The surface that the binder covered was a largely nonpolar stretch across the helices of a plasmid stabilization system protein. Leucines, isoleucines and small alanines lined it, with a few charged residues and a strand along its edges.

The target sequence: MRLVYSQEAVADLVRLRDFIADHDPTAAARVAADLIARIDSLCAFPEMGRGVAQALQPDSIRDFIFGKYVVRYTVQGTALVILRIWHHFESSRDSA

The starting minibinder, 65 residues long: SRFERVRRAARRAAERNPEYYLYWFVVSSVANSSPEAQRRALATVERGLRRRRGMTLEEFLRRAQ

Predicted starting complex, target first:
Amino acid sequence: MRLVYSQEAVADLVRLRDFIADHDPTAAARVAADLIARIDSLCAFPEMGRGVAQALQPDSIRDFIFGKYVVRYTVQGTALVILRIWHHFESSRDSA
Amino acid sequence: SRFERVRRAARRAAERNPEYYLYWFVVSSVANSSPEAQRRALATVERGLRRRRGMTLEEFLRRAQ
Repeated sequence: MRLVYSQEAVADLVRLRDFIADHDPTAAARVAADLIARIDSLCAFPEMGRGVAQALQPDSIRDFIFGKYVVRYTVQGTALVILRIWHHFESSRDSA
Repeated sequence: SRFERVRRAARRAAERNPEYYLYWFVVSSVANSSPEAQRRALATVERGLRRRRGMTLEEFLRRAQ
């Protein structure tokens, strides 16, 4: 599938890189490497994520969760569109 | 160095096509890190280019010139 990033997804990646690279460059590189591999898997198997708002749209919005990261995406024709990418920095602490 | 050439090429590619941003993300993160960390980052870029683009690192550098 063809891969497309929304403007919001690009901004998410910039923010994520800036925050992590300042604190732990090796961790930042691993996160980027993991994202590359997982997005490649989503391009091969676009239905593997969990639906978010599929009842309201002909194209469903899905979330793929790996570790502490979420990739929000949708499929539009032959394109996999990355909508958002975020880390559960605050949610990595358990909310009781 | 080869690492710095790839880092610059990835930055230029990412400016034109957001799909390359993650490749620039990985190499830029280790710009001041050990040579071993830099080699691992290059291996990540090489593997991603091959899988997504059918492209070698040498090809990527050539096209970026």

Every structure and binding effect described here was a computational prediction, and none was measured.

The binder's second helix lay along this surface, with Leu22 and Phe25 among the target's nonpolar side chains. From its third helix, Arg51 and Arg52 reached the target's Asp40. This design was the first template, the best design so far, on which each mutant was built and against which it was judged.

With Glu19Val + Leu22Trp + Phe25Tyr, predicted binding was much weaker. In the template, Glu19 had rested against the target's Leu3 and Tyr5, Leu22 against Leu13, Ala32, Leu35 and Ile36, and Phe25 against Leu13, Leu16, Arg17, Ala28 and Ala32. The mutant could not be placed reliably. Extra bulk or a buried hydroxyl may have been responsible, but the substitutions could not be separated.

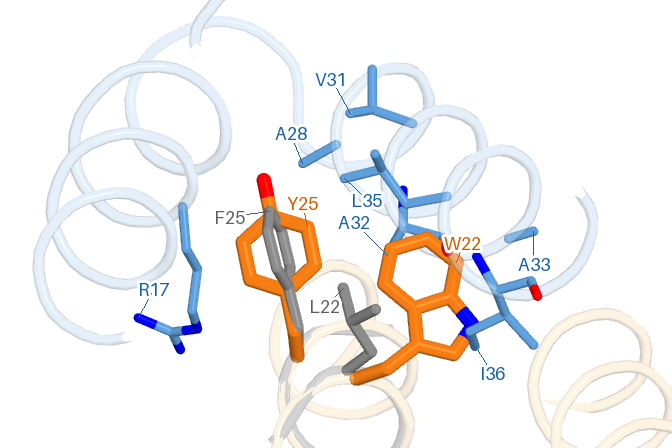
Phe25Tyr and Leu22Trp, overlaid on the template's pose near target Arg17, Ala32, Leu35 and Ile36, with old side chains gray, new ones orange and target residues blue. Throughout, dashed lines are the polar contacts of just the one model drawn; the text goes by what most predictions agree on, which may be fewer bonds.

Arg51Tyr was strongly disfavored by the calculation. The arginine had formed a salt bridge with the target's Asp40, which a neutral tyrosine cannot do. No dependable complex emerged, suggesting that the charge pair helped to position the third helix.

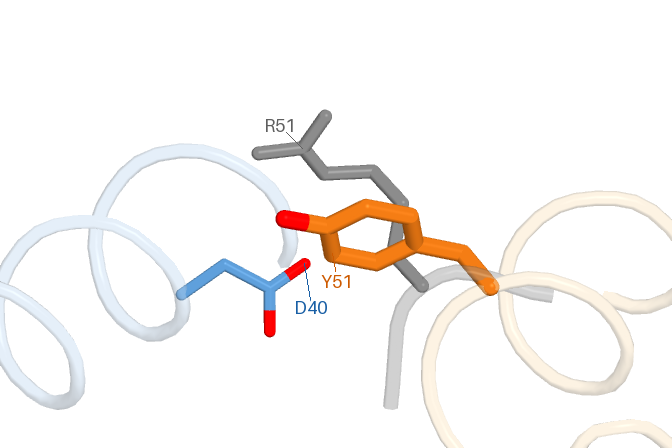
Arg51Tyr beside the target's Asp40.

Leu22Glu was expected to reduce affinity sharply. The binder's leucine had sat amid the target's Leu13, Ala32, Leu35 and Ile36, and with glutamate its placement became uncertain. A carboxylate would have had to shed water there with no polar partner in return, a likely reason for the loss.

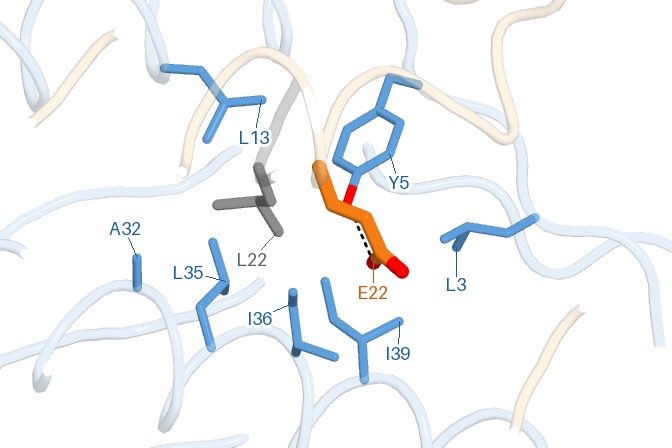
Leu22Glu among target Leu13, Ala32, Leu35 and Ile36.

Pro18Asp + Val26Tyr + Ser33Met gave stronger predicted binding. Val26 had touched the target's Ala29 and Ala32, and the larger tyrosine extended to Ala33 and Ile36 as well. Ser33, in a binder loop, had only grazed the target's Pro25, whereas methionine lay against Pro25, Thr26 and Ala29. Asp18 kept proline's contact with Val10 but gave up Tyr5. Elsewhere, the binder's Glu19 loosened from the strand and its Thr44 shifted from Ala33 to Ile36. Broader nonpolar coverage plausibly explained the gain, though no one substitution could claim it. This mutant became the template.

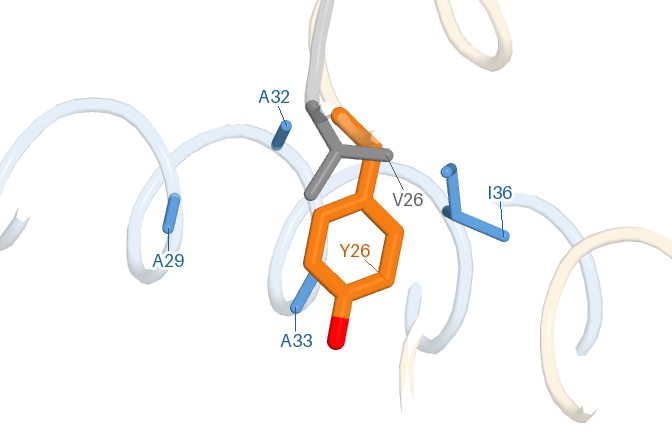
Val26Tyr with target Ala29, Ala32, Ala33 and Ile36.

For Glu19Ile + Phe25Leu + Val30Ser, the calculation pointed to far weaker binding. Glu19 had only skimmed the target's strand, and Val30 its Ala29, while Phe25 had been well engaged with Leu16, Arg17, Ala28 and Ala32. Losing the ring was therefore the likeliest cause, although there was no trustworthy model of the complex to confirm it.

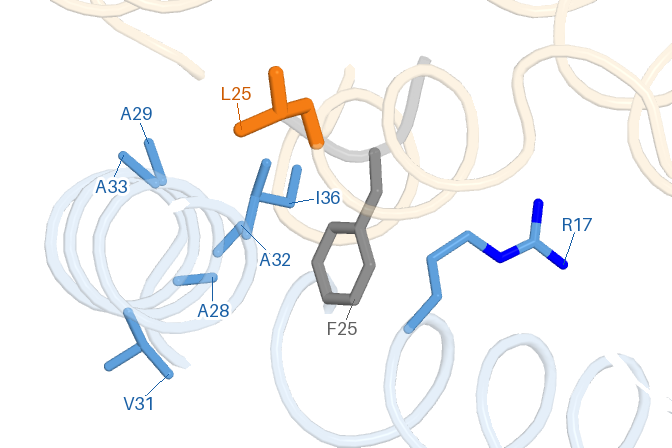
Phe25Leu near target Arg17, Ala28 and Ala32.

Glu19Asp + Tyr21Leu + Tyr26Val was heavily disfavored in the prediction. Asp19 gained a hydrogen bond to the backbone of the target's Leu3, and the binder's Asp18 moved from Val10 to the strand. However, Leu21 touched Tyr5 and Leu13 where tyrosine had covered Leu13, Val14 and Arg17, and Val26 let go of Ala29 and Ala33. The binder's Phe25 also lost Ala28, and its Trp24 lost Arg17. New bonds to the strand apparently could not make up for poorer coverage of the helices.

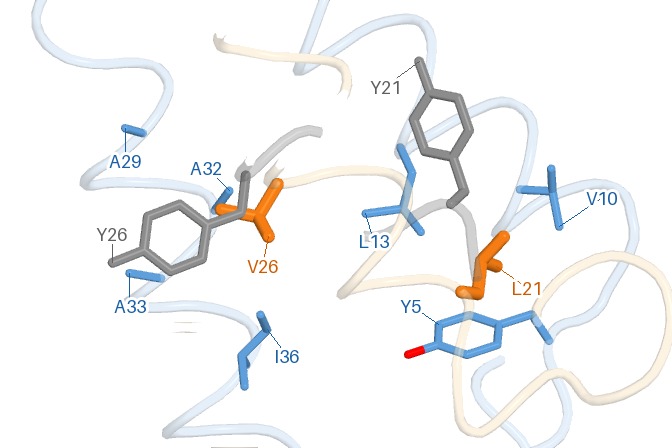
Tyr26Val and Tyr21Leu with target Tyr5, Leu13, Ala29, Ala32, Ala33 and Ile36.

Phe25Ile + Tyr26Val + Ser28Ala lowered the expected affinity greatly. It removed neighboring aromatic rings from the binder's second helix, along with the hydroxyl through which Ser28 had bonded to the target's Arg17. The bound arrangement was unresolved, and any of these losses could have contributed.

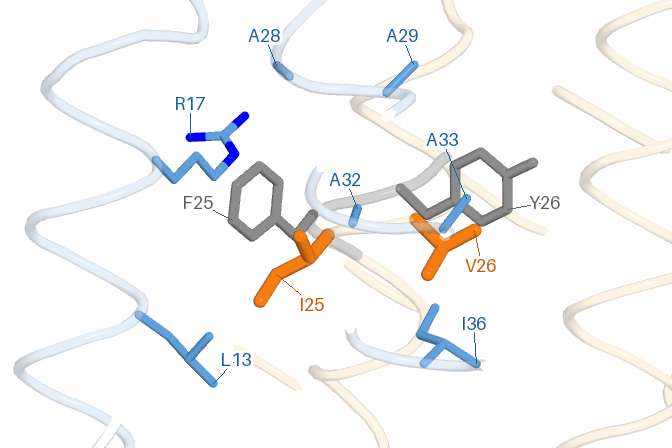
Phe25Ile and Tyr26Val, overlaid on the template's pose near target Arg17, Ala28, Ala32 and Ile36.

Glu19Asn was expected to enhance affinity. Glutamate had made only glancing contact with the target's Leu3, Val4 and Tyr5. Asparagine settled against Tyr5 and formed a hydrogen bond to its backbone, while the binder's Tyr21 picked up Val10 and its Phe25 regained Leu13. A short, neutral amide can both donate and accept hydrogen bonds, which probably suited the edge of a strand. Asn19 joined Asp18, Tyr26 and Met33 in the new template.

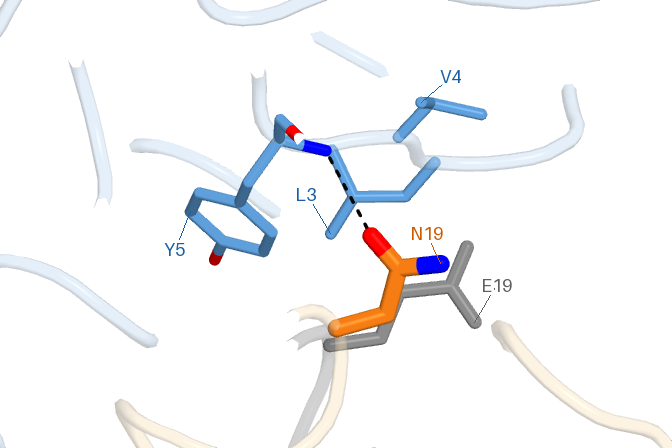
Glu19Asn beside the target's Leu3, Val4 and Tyr5.

Phe25Leu by itself made predicted binding much weaker. The ring had spanned the target's Leu13, Leu16, Arg17, Ala28 and Ala32, and with leucine no convincing complex was found. Since leucine is also hydrophobic, the site seemed to need the size and flat shape of phenylalanine.

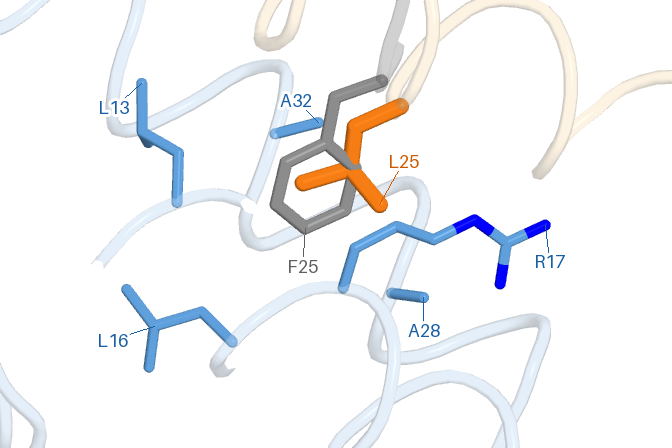
Phe25Leu among target Leu13, Leu16, Arg17, Ala28 and Ala32.

The calculation strongly disfavored Phe25Arg + Ser28Leu + Arg52Tyr. This put a positive charge at a mostly nonpolar site beside the target's Arg17 and removed Ser28's hydrogen bond to that residue. It also replaced Arg52, which had paired with Asp40, bonded to the Met1 backbone and touched Leu3 and Cys43. With no reliable structure, the blame could not be divided.

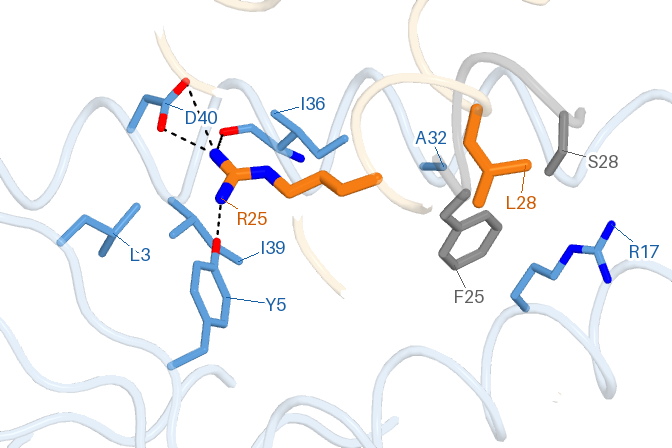
Phe25Arg and Ser28Leu, shown with target Arg17, Ala32 and Ile36.

Met33Asn brought a large drop in expected affinity. In this template the binder's methionine rested only on the target's Thr26, yet the mutant had no well-defined position. That modest contact did not explain so large an effect, although a long nonpolar chain may have helped to seat the loop.

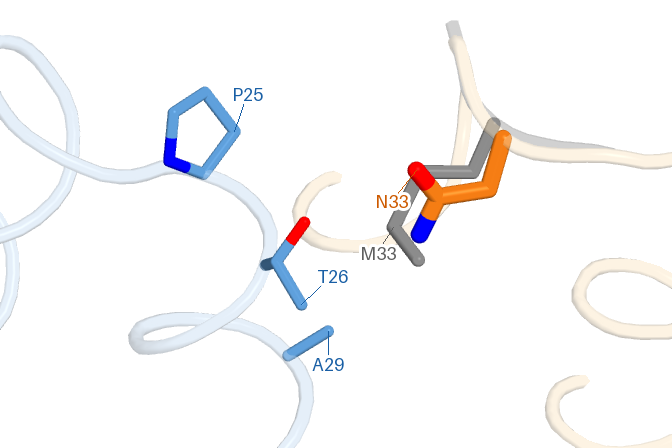
Met33Asn, overlaid on the template's pose near target Pro25, Thr26 and Ala29.

Predicted binding was far weaker for Tyr26Val + Ser29Val + Arg53Trp. The substitutions took away the ring covering the target's Ala29, Ala32, Ala33 and Ile36, enlarged a serine lying close against Ala28 and Ala29, and replaced an arginine that bonded to the Leu3 backbone. The complex was too uncertain to show which mattered most.

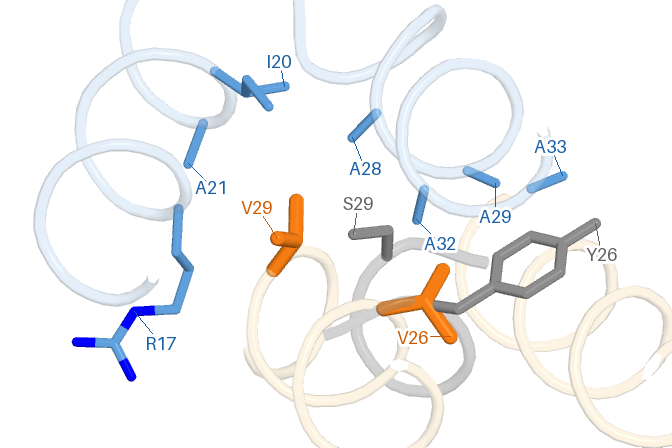
Tyr26Val and Ser29Val near target Ala28, Ala29, Ala32 and Ala33.

Ser29Gln + Met33Ser + Arg52Lys was expected to reduce affinity severely, and yielded no credible bound structure. Lysine preserved the charge that had faced the target's Asp40, though not arginine's hydrogen-bonding geometry. Crowding at Ala28 and Ala29, or loss of the methionine against Thr26, could equally have been at fault.

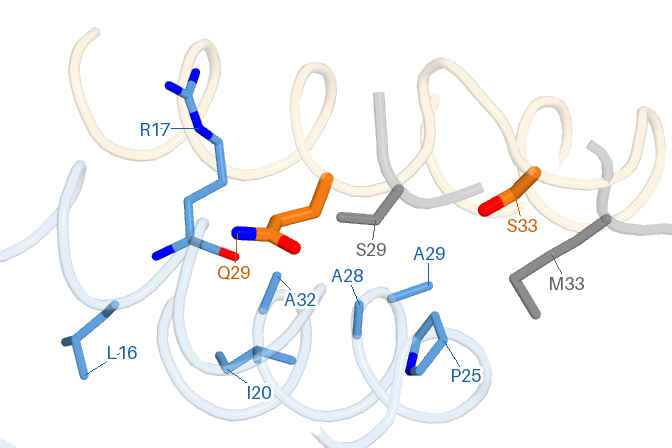
Ser29Gln and Met33Ser near target Pro25, Ala28 and Ala29.

Arg52Gln left predicted binding essentially unchanged. The salt bridge to the target's Asp40, the bond to Met1 and the contact with Cys43 disappeared. In exchange, glutamine lay against Leu3 and Asp40 and bonded to the Ile36 backbone, while the binder's Arg51 drew closer to Asp40 and its Met33 touched Pro25. The charge at position 52 thus appeared dispensable with Arg51 present. The template kept its arginine.

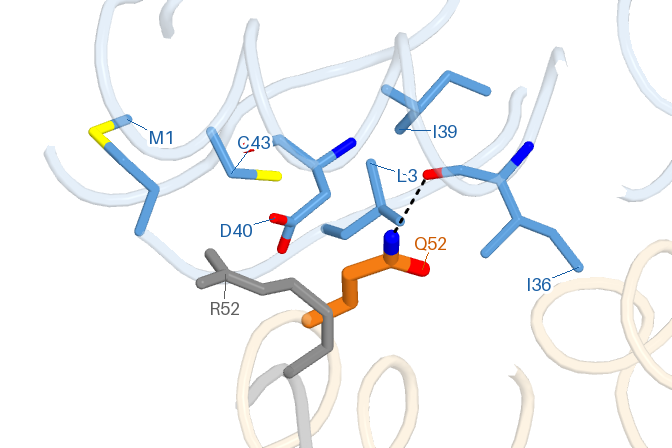
Arg52Gln with target Met1, Leu3, Ile36, Asp40 and Cys43.

Ser29Gln alone was strongly disfavored by the calculation. The binder's serine had fitted against the target's Ala28 and Ala29, and the glutamine mutant could not be positioned with confidence. Small residues let helices approach closely, so a longer side chain probably disturbed that fit.

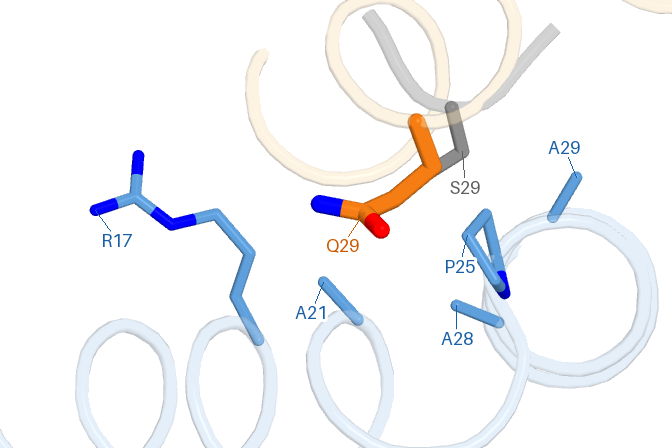
Ser29Gln facing the target's Ala28 and Ala29.

With Phe25Ser, expected affinity fell steeply and the binder's placement was in doubt. A small polar side chain could hardly fill the space from the target's Leu13 and Leu16 across to Ala28 and Ala32. As with leucine, the ring's broad contact was presumably missed.

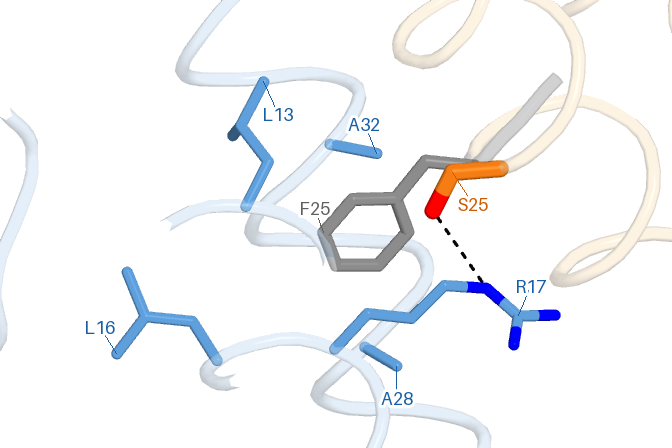
Phe25Ser among target Leu13, Leu16, Arg17, Ala28 and Ala32.

Asp18Tyr + Ser29Phe + Met33Ser gave much weaker predicted binding. Tyr18 added the target's Gln7 to its contact with Val10, and Phe29 reached beyond Ala28 and Ala29 to Arg17, Ile20, Ala21 and Ala32. But Ser33 made no lasting contact, and the binder's Leu22, Phe25 and Arg52 lost Ala32, Ala28 and Leu3 respectively. The new bulk may have pried the central residues away, so that touching more of the target did not mean fitting it better.

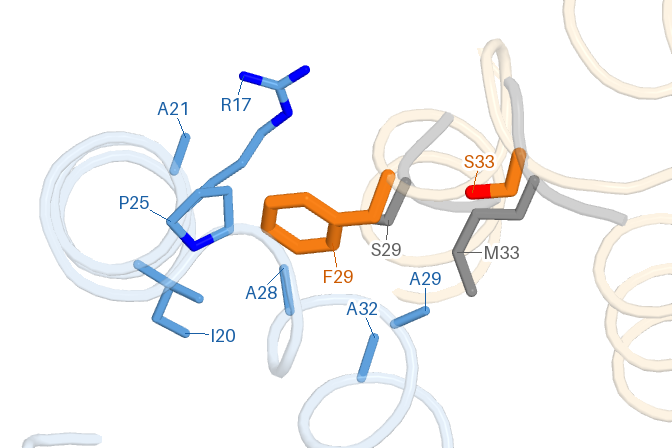
Ser29Phe and Met33Ser with target Arg17, Ile20, Ala21, Pro25, Ala28 and Ala29.

Leu22Trp + Trp24Glu + Arg52Asn was markedly disfavored in the prediction, with no clear bound arrangement. Trp24 had only brushed the target's Arg17, and position 52 had already accepted an amide. Suspicion therefore fell on the large tryptophan in leucine's place among Leu13, Ala32, Leu35 and Ile36, though that substitution was never tested alone.

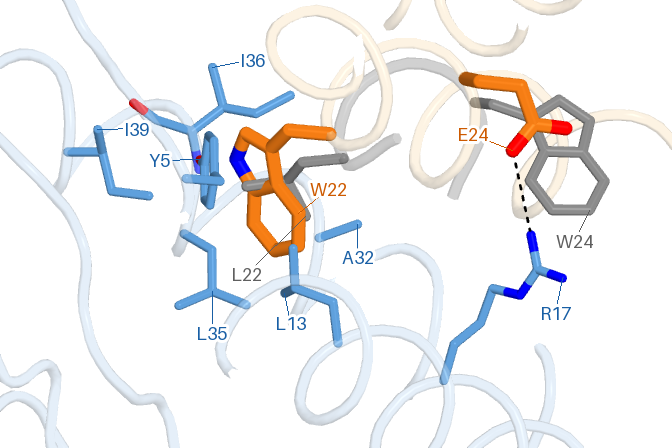
Leu22Trp and Trp24Glu near target Leu13, Arg17, Leu35 and Ile36.

Met33Glu was expected to reduce affinity greatly. The methionine that had rested on the target's Thr26 gave way to a charged chain of similar length, and the complex could not be modelled reliably. Together with asparagine, this suggested a preference for nonpolar character in this template, though the contacts left the size of the effect unexplained.

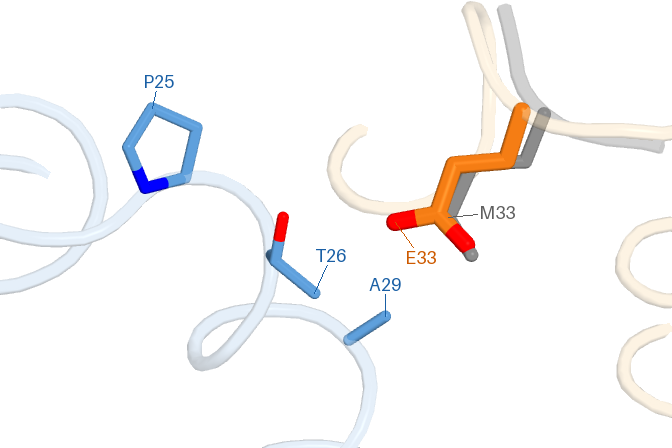
Met33Glu near target Pro25, Thr26 and Ala29.

The best design overall carried Pro18Asp + Glu19Asn + Val26Tyr + Ser33Met. Its predicted binding was stronger than that of the starting design, and its interface was modelled with confidence.

Its sequence: SRFERVRRAARRAAERNDNYYLYWFYVSSVANMSPEAQRRALATVERGLRRRRGMTLEEFLRRAQ

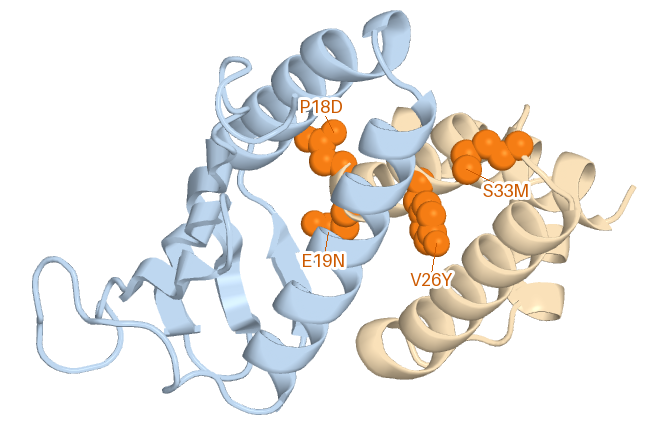
The whole final complex, with the target pale blue, the binder pale orange and side chains that differ from the start as orange spheres.

At the center of this surface, the predictions favored a binder with leucine at 22, against the target's Leu13, Leu35 and Ile36, and phenylalanine at 25, bridging Leu13 and Leu16 to Ala28 and Ala32. Tyrosines at binder positions 21 and 26 widened that contact, although neither was tested alone. Position 29 did best as a small serine against the target's alanines, and position 33 as a methionine near Thr26.

At the edges, the predictions favored asparagine at binder position 19 for the Tyr5 backbone and arginine at 51 for Asp40, while position 52 accepted arginine or glutamine. They argued against a charge at 22, replacing the ring at 25, added bulk at 29, trading the methionine at 33 for a polar residue, and giving up the salt bridge from Arg51.